The target was immunogenic protein MPT63 from Mycobacterium tuberculosis.

Target sequence: AYPITGKLGSELTMTDTVGQVVLGWKVSDLKSSTAVIPGYPVAGQVWEATATVNAIRGSVTPAVSQFNARTADGINYRVLWQAAGPDTISGATIPQGEQSTGKIYFDVTGPSPTIVAMNNGMEDLLIWEP

Starting antibody Fv, numbered sequentially along each chain: VH: QVQLQESGPGLVKPSETLSLTCTVSGFSVSNYNLHWVRQAPGKGLEWLGVIWYSGRTHYNTPFTSRLTISVDTSKNQFSLKLSSVTAADTAVYYCARLDKDALGHWGQGTLVTVSS VL: EIVLTQSPDFQSVTPKEKVTITCRASQSVLDYLHWYQQKPDQSPKLLIKHASESVSGIPSRFSGSGSGTDFTLTINSLEAEDAATYYCQQSSSSEFTFGQGTKLEIK

The predicted pose of the binder on its target:
């Protein structure tokens, strides 16, 4: 049952909606960022985290757009998913047994986040907290 | 003052490589994600791929073996090459700039016909 | 691949009427759903971004709603110049997709 919760730096495992694909996500190093994101007028402070997706069973197309940085009080800052740089995690499909690592970025317009969450628009799926 | 303009041959023979250039003004190609979209006559829009400002590319799955998108920062241009074309590749080709999460600026389009 | 299915494919409408066009996604795209207008022999023009956000320079009669999988473009008080084909498009994944289009004609 979702959400699955763990500490930042741990790998959290989930399945796709039909149960055929098994994947793990690890998120670490949530912090303010000095990255410059050309073409994206940010309203607040850019923050970053490092994410790794692991295709455990089946091939995986990572749902990077589902990430949020979140405060302890539940304020969400959505991922800047199209913020492409050489360090940005790729949304490309990865084959079984492979993994992909990269940065995810957030436009933090209020209190500092301490949590990263994946949310599919209906419910939290994975939550990383201190 | 943002402008994008496609250019290239309007006629390409089957099995050859379709090659187009998008020349931009009012912004630098090194600062935006830049896309190619096409539209066969009487049909809908088909996304082809993107080159990110970092140089990373993503291509629509059916085109991964035939499509190359590249950038020339010194000329402020980006280009499309589609190899091994057939009549099914006849279309109007558009270049477009991503503005955050949506394609906010488009070229006027150029028709490429694949015919013997 | 995320498939976007628009409804209807074609609609003939009278000026000043309210028109709705729907877009259904095969899986959640959150609010990464955008609407474009394409008049004959012209390039597409962005109308609505992020499901419901207005775009500078677009008449206020155009509005959008929805999230997740079900989205609607609404044109209040249609004008003759709105005769065009309308496309939804998602940017929630690395592979963008468009709906098949909805053609509106004015009677």
């Amino acid at each position: 049952a979702y959400p699955i919760t763990g500490k930042l730096g741990s790998e959290l495992t989930m399945t796709d909606t039909v149960g055929q694909v098994v994947l793990g996500w690890k998120v670490s190093d949530l912090k303010s960022s000095t990255a410059v994101i050309p073409g994206y007028p940010v309203a607040g402070q850019v923050w970053e985290a490092t994410a790794t997706v692991n295709a455990i069973r089946g091939s995986v197309t990572p749902a990077v757009s589902q990430f949020n940085a979140r405060t302890a009080d539940g304020i969400n800052y959505r991922v800047l998913w199209q913020a492409a740089g050489p360090d940005t995690i790729s949304g490309a499909t990865i084959p079984q047994g492979e993994q992909s690592t990269g940065k995810i970025y957030f436009d933090v317009t209020g209190p500092s986040p301490t949590i990263v969450a994946m949310n599919n628009g209906m419910e939290d799926l994975l939550i990383w907290e201190p | 003052q943002v402008q994008l303009q496609e250019s290239g041959p309007g006629l390409v023979k089957p099995s050859e490589t379709l090659s187009l250039t998008c020349t931009v003004s009012g912004f630098s190609v090194s600062n935006y994600n830049l896309h190619w979209v096409r539209q066969a006559p009487g049909k809908g829009l088909e996304w082809l791929g993107v080159i990110w400002y970092s140089g990373r590319t993503h291509y629509n799955t059916p085109f991964t073996s035939r499509l190359t998108i590249s950038v020339d920062t010194s000329k402020n241009q980006f280009s499309l090459k589609l190899s091994s074309v057939t009549a099914a590749d006849t279309a109007v080709y558009y270049c477009a700039r991503l503005d955050k999460d949506a394609l906010g600026h488009w070229g006027q389009g150029t028709l490429v016909t694949v015919s013997s | 691949e995320i498939v976007l299915t628009q409804s209807p494919d074609f609609q003939s409408v009278t000026p000043k009427e309210k028109v709705t066009i729907t877009c259904r996604a095969s899986q959640s795209v959150l609010d990464y759903l955008h609407w474009y207008q394409q008049k004959p022999d012209q390039s597409p023009k962005l109308l609505i971004k992020h499901a419901s956000e207005s775009v500078s320079g677009i008449p206020s009669r155009f509005s959008g709603s929805g999230s997740g999988t079900d989205f609607t473009l609404t044109i209040n008080s249609l004008e003759a110049e709105d005769a065009a084909t309308y496309y939804c498009q998602q940017s929630s994944s690395s592979e963008f997709t468009f709906g098949q289009g909805t053609k509106l004609e004015i009677k």

All structures and changes in binding were computed predictions, not laboratory measurements.

In the model, light-chain S92A/S94I appeared to leave the binder better at binding the target. Position 92 kept its backbone hydrogen bond to target S65, while I94 gave up a hydrogen bond to target G91 and lay against both G91 and W81. Nonpolar contact with the tryptophan may have outweighed the lost bond. This variant became the parent sequence, which was replaced only when a variant improved on it.

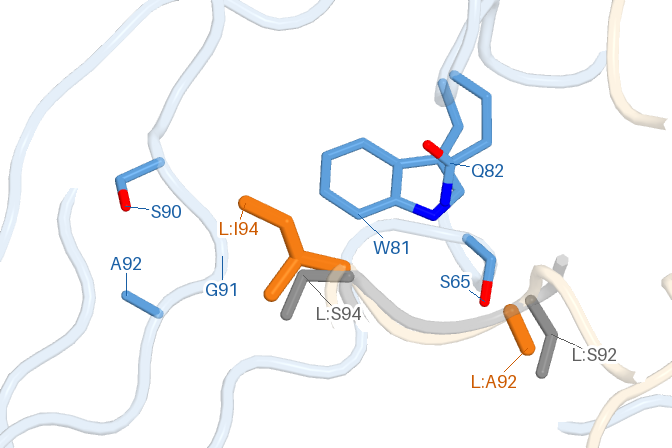
Light-chain S92A/S94I near target S65, W81 and G91, with old side chains gray, new ones orange and target residues blue. The close-ups each come from a single predicted structure, whose polar contacts are dashed; the description keeps to bonds found in a majority of the models.

With heavy-chain N33L and light-chain A92M, the binder was predicted to hold the target far less firmly. The original residues had hydrogen-bonded to target Q82 and S65, respectively. The variant could not be placed reliably, so its contacts offered no explanation.

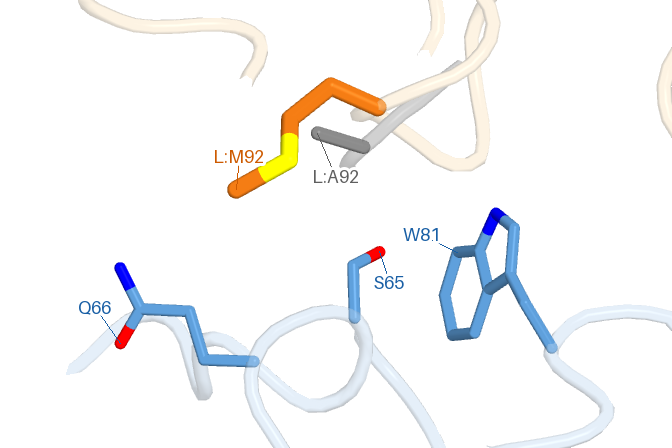
Light-chain A92M near target S65, Q66 and W81.

The binder bearing heavy-chain W52Y and light-chain A92V was predicted to underperform the parent sequence. W52 had rested against target T88, whereas the smaller tyrosine only grazed Q82, and nearby heavy-chain R56 and H58 lost their contacts. The backbone of V92 bonded to target W81 instead of S65. Either change could have been responsible.

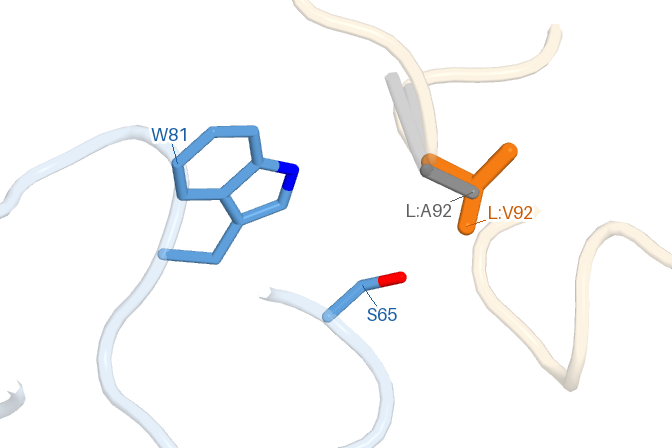
Light-chain A92V near target S65 and W81.

Heavy-chain W52V with light-chain Y32Q appeared to make the modelled binder much worse at binding. V52 touched target A84 instead of T88, and Q32 lost the tyrosine's contact with target S65. Removing both aromatic rings probably left the surfaces less closely fitted.

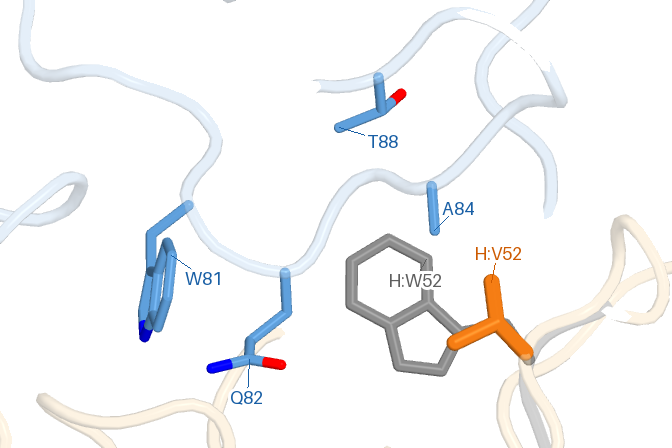
Heavy-chain W52V near target A84 and T88.

With heavy-chain S54N and light-chain S93D, the binder was expected to hold the target slightly more firmly. Both serines had made only marginal contact. N54 now hydrogen-bonded to the backbone of target P86, and the D93 backbone bonded to target Q82. Either bond may have helped, and both changes entered the parent sequence.

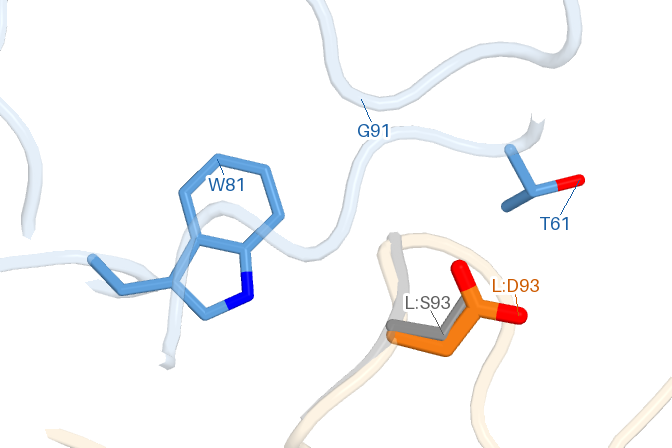
Light-chain S93D near target T61, W81 and G91.

The variant bearing heavy-chain Y32H and light-chain D31Q fell far short of the parent sequence in the prediction. Y32 had lain against target G39, and D31 had formed a salt bridge with target R78. Neutral glutamine cannot supply that charge pairing, but without a dependable structure the cause remained uncertain.

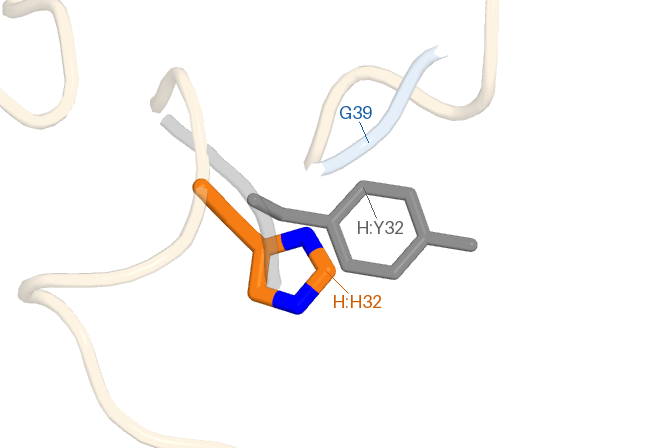
Heavy-chain Y32H near target G39.

In the model, light-chain L30H/A92V appeared to weaken binding. L30 had spanned target S65, Q66, N120 and G121, whereas histidine reached only N120 and G121. V92 kept its backbone bonds and added contact with S65. A flat, polar ring may have fitted this patch less well than leucine, although valine could also have contributed.

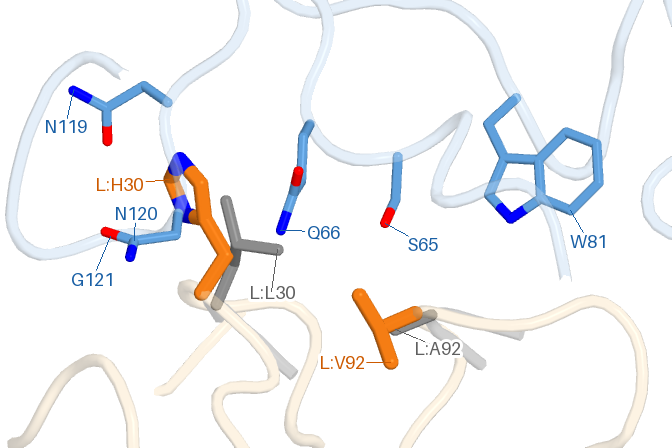
Light-chain L30H/A92V near target S65, Q66, N120 and G121.

With heavy-chain K100Y and light-chain A92T, the predicted hold was about as firm as before. Tyrosine covered target Y40 and P41 as lysine had, suggesting that the charge was dispensable. Threonine added a hydrogen bond to target S65 without evident benefit.

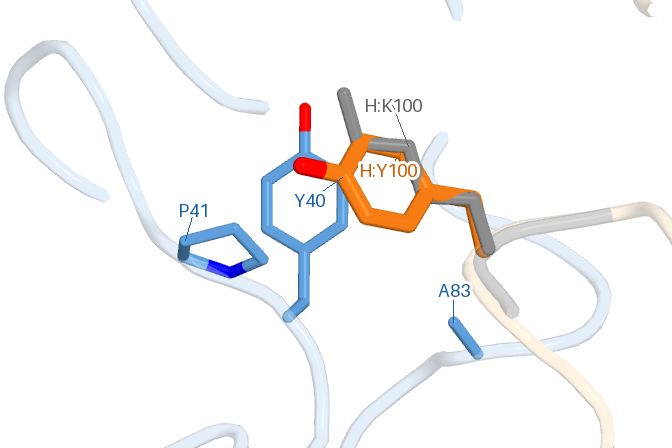
Heavy-chain K100Y near target Y40 and P41.

The binder bearing light-chain I94P/F96Y underperformed the parent sequence in the model. P94 still touched target W81 and G91, and Y96 added a hydrogen bond to target Q82. However, heavy-chain contacts with target G39, G85 and T88 disappeared, so the rigid proline or the added hydroxyl may have shifted the overall fit.

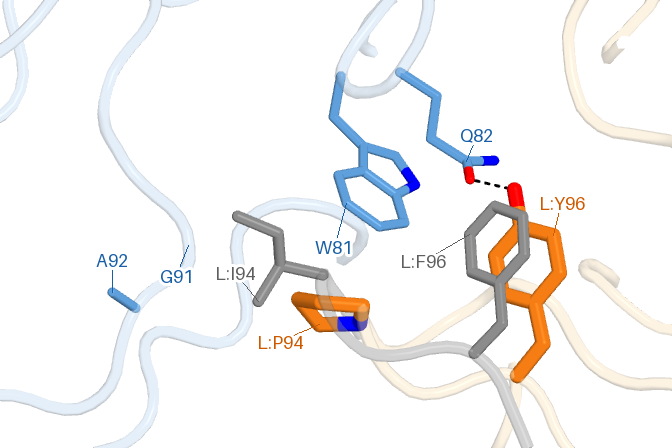
Light-chain I94P/F96Y near target W81, Q82 and G91.

Light-chain S91N/I94E appeared to leave the modelled binder worse at binding. N91 preserved the contacts with target Q82, while E94 stayed against target W81 and bonded to the G91 backbone. Partly burying a charge may have been costly, and heavy-chain N54 also lost its bond to target P86.

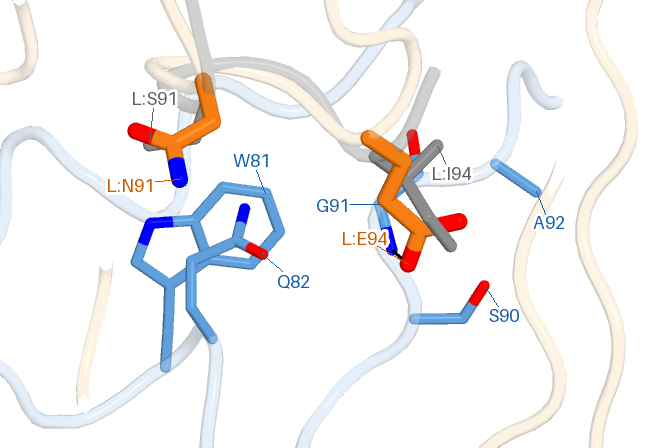
Light-chain S91N/I94E near target W81, Q82 and G91.

With light-chain A92S/I94S, the binder was predicted to hold the target less firmly. Restoring the starting serines kept the backbone bonds at position 92 and recovered the bond from position 94 to target G91. The result again suggested that this pair of sites preferred alanine and isoleucine to hydroxyl groups.

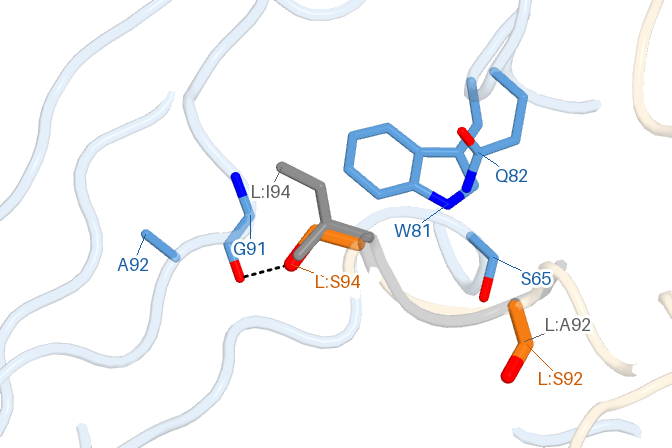
Light-chain A92S/I94S near target S65, W81 and G91.

The variant bearing heavy-chain L98W and light-chain D93Q was computed to perform like the parent sequence. W98 remained against target Q82 and extended to A83. Q93 kept the bond to Q82, which came from the backbone and presumably needed no negative charge.

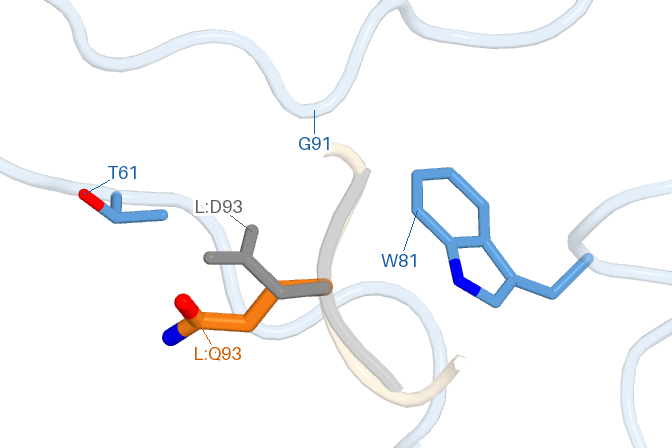
Light-chain D93Q near target T61, W81 and G91.

In the model, heavy-chain N54V with light-chain Y32Q left binding essentially no better or worse. V54 exchanged a hydrogen bond for nonpolar contact with target P86, while Q32 lost target S65 and only brushed R78. This tolerance of Y32Q pointed toward heavy-chain W52V in the earlier large loss, without proving it responsible.

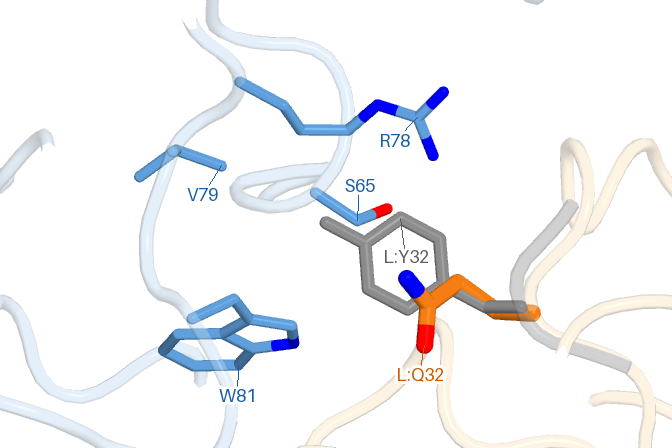
Light-chain Y32Q near target S65, R78 and W81.

With heavy-chain N54F/R56A, the binder was expected to hold the target about as firmly. F54 lay over target G85 and P86, whereas A56 lost arginine's bond to the target T88 backbone. The added packing may have offset that loss, or the bond may have mattered little.

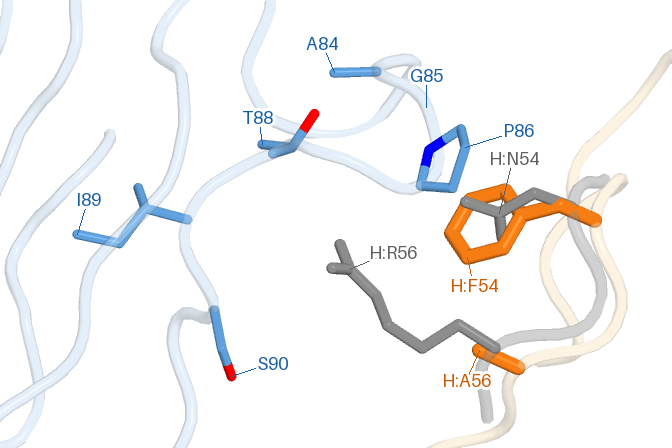
Heavy-chain N54F/R56A near target G85, P86 and T88.

The binder bearing light-chain D31Y/Y32N was predicted to underperform the parent sequence. Y31 touched target R78 but could not form the salt bridge, and N32 scarcely reached target S65. Since position 32 had tolerated losing its ring, the missing charge seemed the likelier cause.

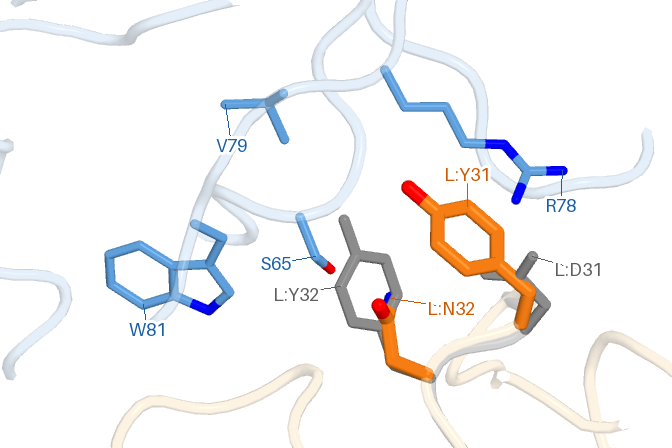
Light-chain D31Y/Y32N near target S65 and R78.

Heavy-chain L98D with light-chain D93S appeared to reduce binding in the model. Both positions largely withdrew from target Q82, losing leucine's packing and the backbone bond from position 93. A short, charged aspartate was probably a poor substitute for leucine's nonpolar surface.

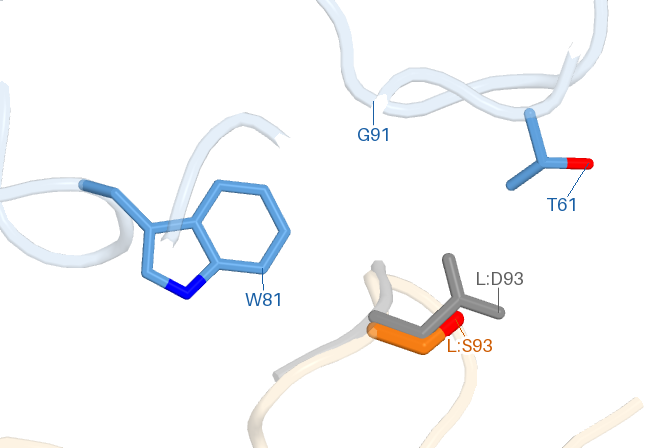
Light-chain D93S near target T61, W81 and G91.

With heavy-chain L98Q and light-chain I94L, the predicted hold was far weaker. Q98 hydrogen-bonded to target Q82 in place of leucine's packing, while L94 kept contact with target W81 and G91. Heavy-chain W52 also lost target T88. Polarity at position 98, altered branching at 94, or both may have disturbed the fit.

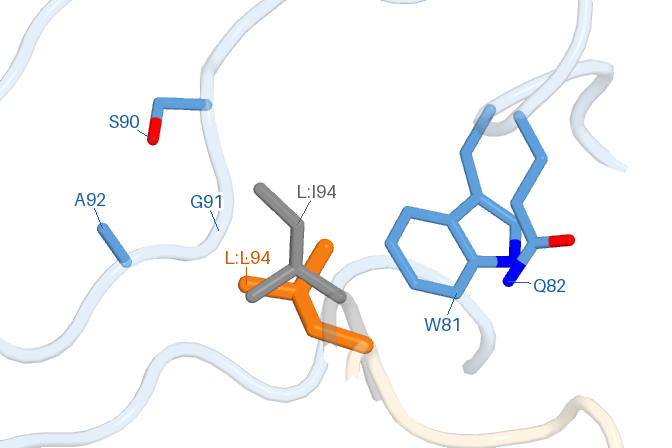
Light-chain I94L near target W81 and G91.

The variant bearing heavy-chain N31L and light-chain F96Q roughly matched the parent sequence in the prediction. L31 lost target P38 but kept the backbone bond to G39. Q96 replaced aromatic packing against target Q82 with a hydrogen bond, perhaps an even exchange.

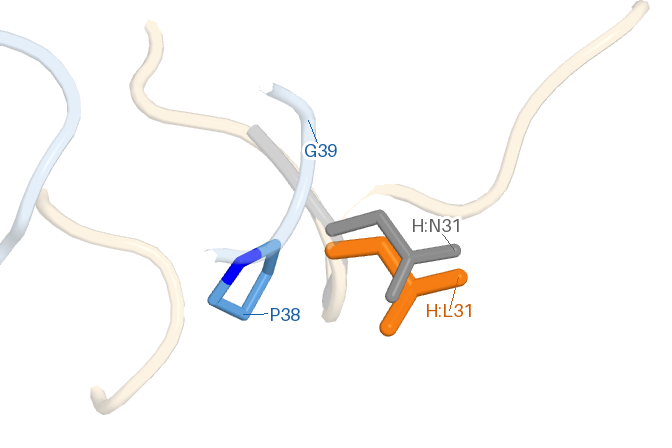
Heavy-chain N31L near target P38 and G39.

In the model, heavy-chain N31D/H58Y appeared to leave the binder better at binding. D31 stayed against target P38 but lost the backbone bond to G39. Y58 retained contact with target A92 and added a hydrogen bond to target S90. Tyrosine's longer reach offered a plausible explanation, although neither change was tested alone. Both were carried forward.

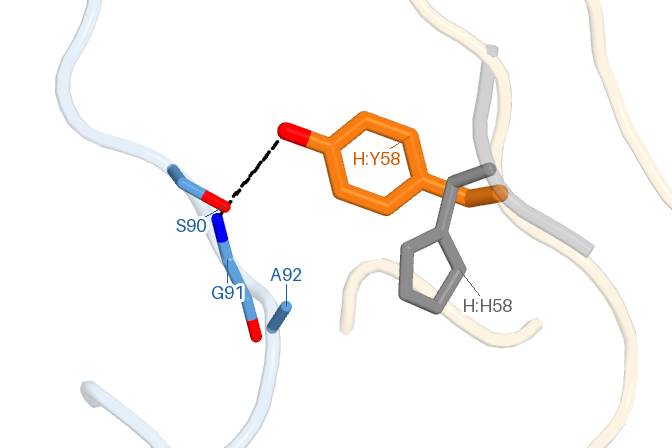
Heavy-chain H58Y near target S90, G91 and A92.

The best design combined heavy-chain N31D/S54N/H58Y with light-chain S92A/S93D/S94I. It was predicted to bind far better than the starting antibody, and its interface was modelled with confidence.

Final sequence: VH: QVQLQESGPGLVKPSETLSLTCTVSGFSVSDYNLHWVRQAPGKGLEWLGVIWYNGRTYYNTPFTSRLTISVDTSKNQFSLKLSSVTAADTAVYYCARLDKDALGHWGQGTLVTVSS VL: EIVLTQSPDFQSVTPKEKVTITCRASQSVLDYLHWYQQKPDQSPKLLIKHASESVSGIPSRFSGSGSGTDFTLTINSLEAEDAATYYCQQSADIEFTFGQGTKLEIK

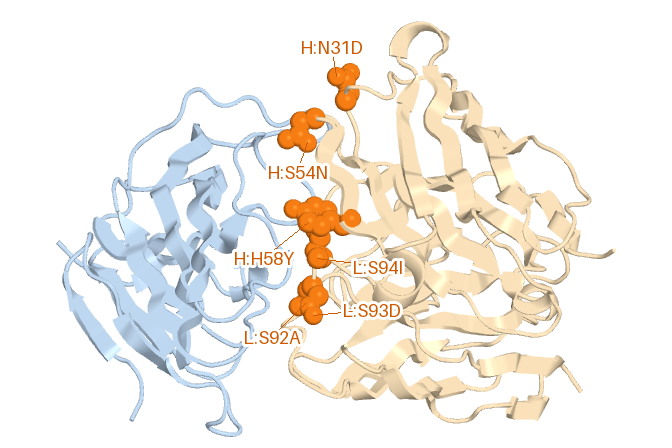
The whole final complex, with the target pale blue, the binder pale orange and side chains that differ from the start as orange spheres.

Overall, the predictions favored a binder that enclosed target W81 and Q82 and followed the loop onward to target A92, although paired changes made each preference an inference. At the center, they favored a large nonpolar residue at heavy-chain 98, isoleucine at light-chain 94, alanine or threonine at light-chain 92, and backbone hydrogen bonds from light-chain 91 to 93. Along the loop, they favored tryptophan at heavy-chain 52 and tyrosine at 58. On the other flank, they favored light-chain L30 against target Q66 and N120, and an acidic light-chain 31 opposite target R78. Heavy-chain 31, 54, 56 and 100 accepted quite different side chains.

The predictions argued against shrinking heavy-chain W52, making heavy-chain 98 polar, neutralizing light-chain D31, replacing light-chain I94, or combining heavy-chain N33L with light-chain A92M. An added hydrogen bond was no assurance of better predicted binding when packing was lost elsewhere.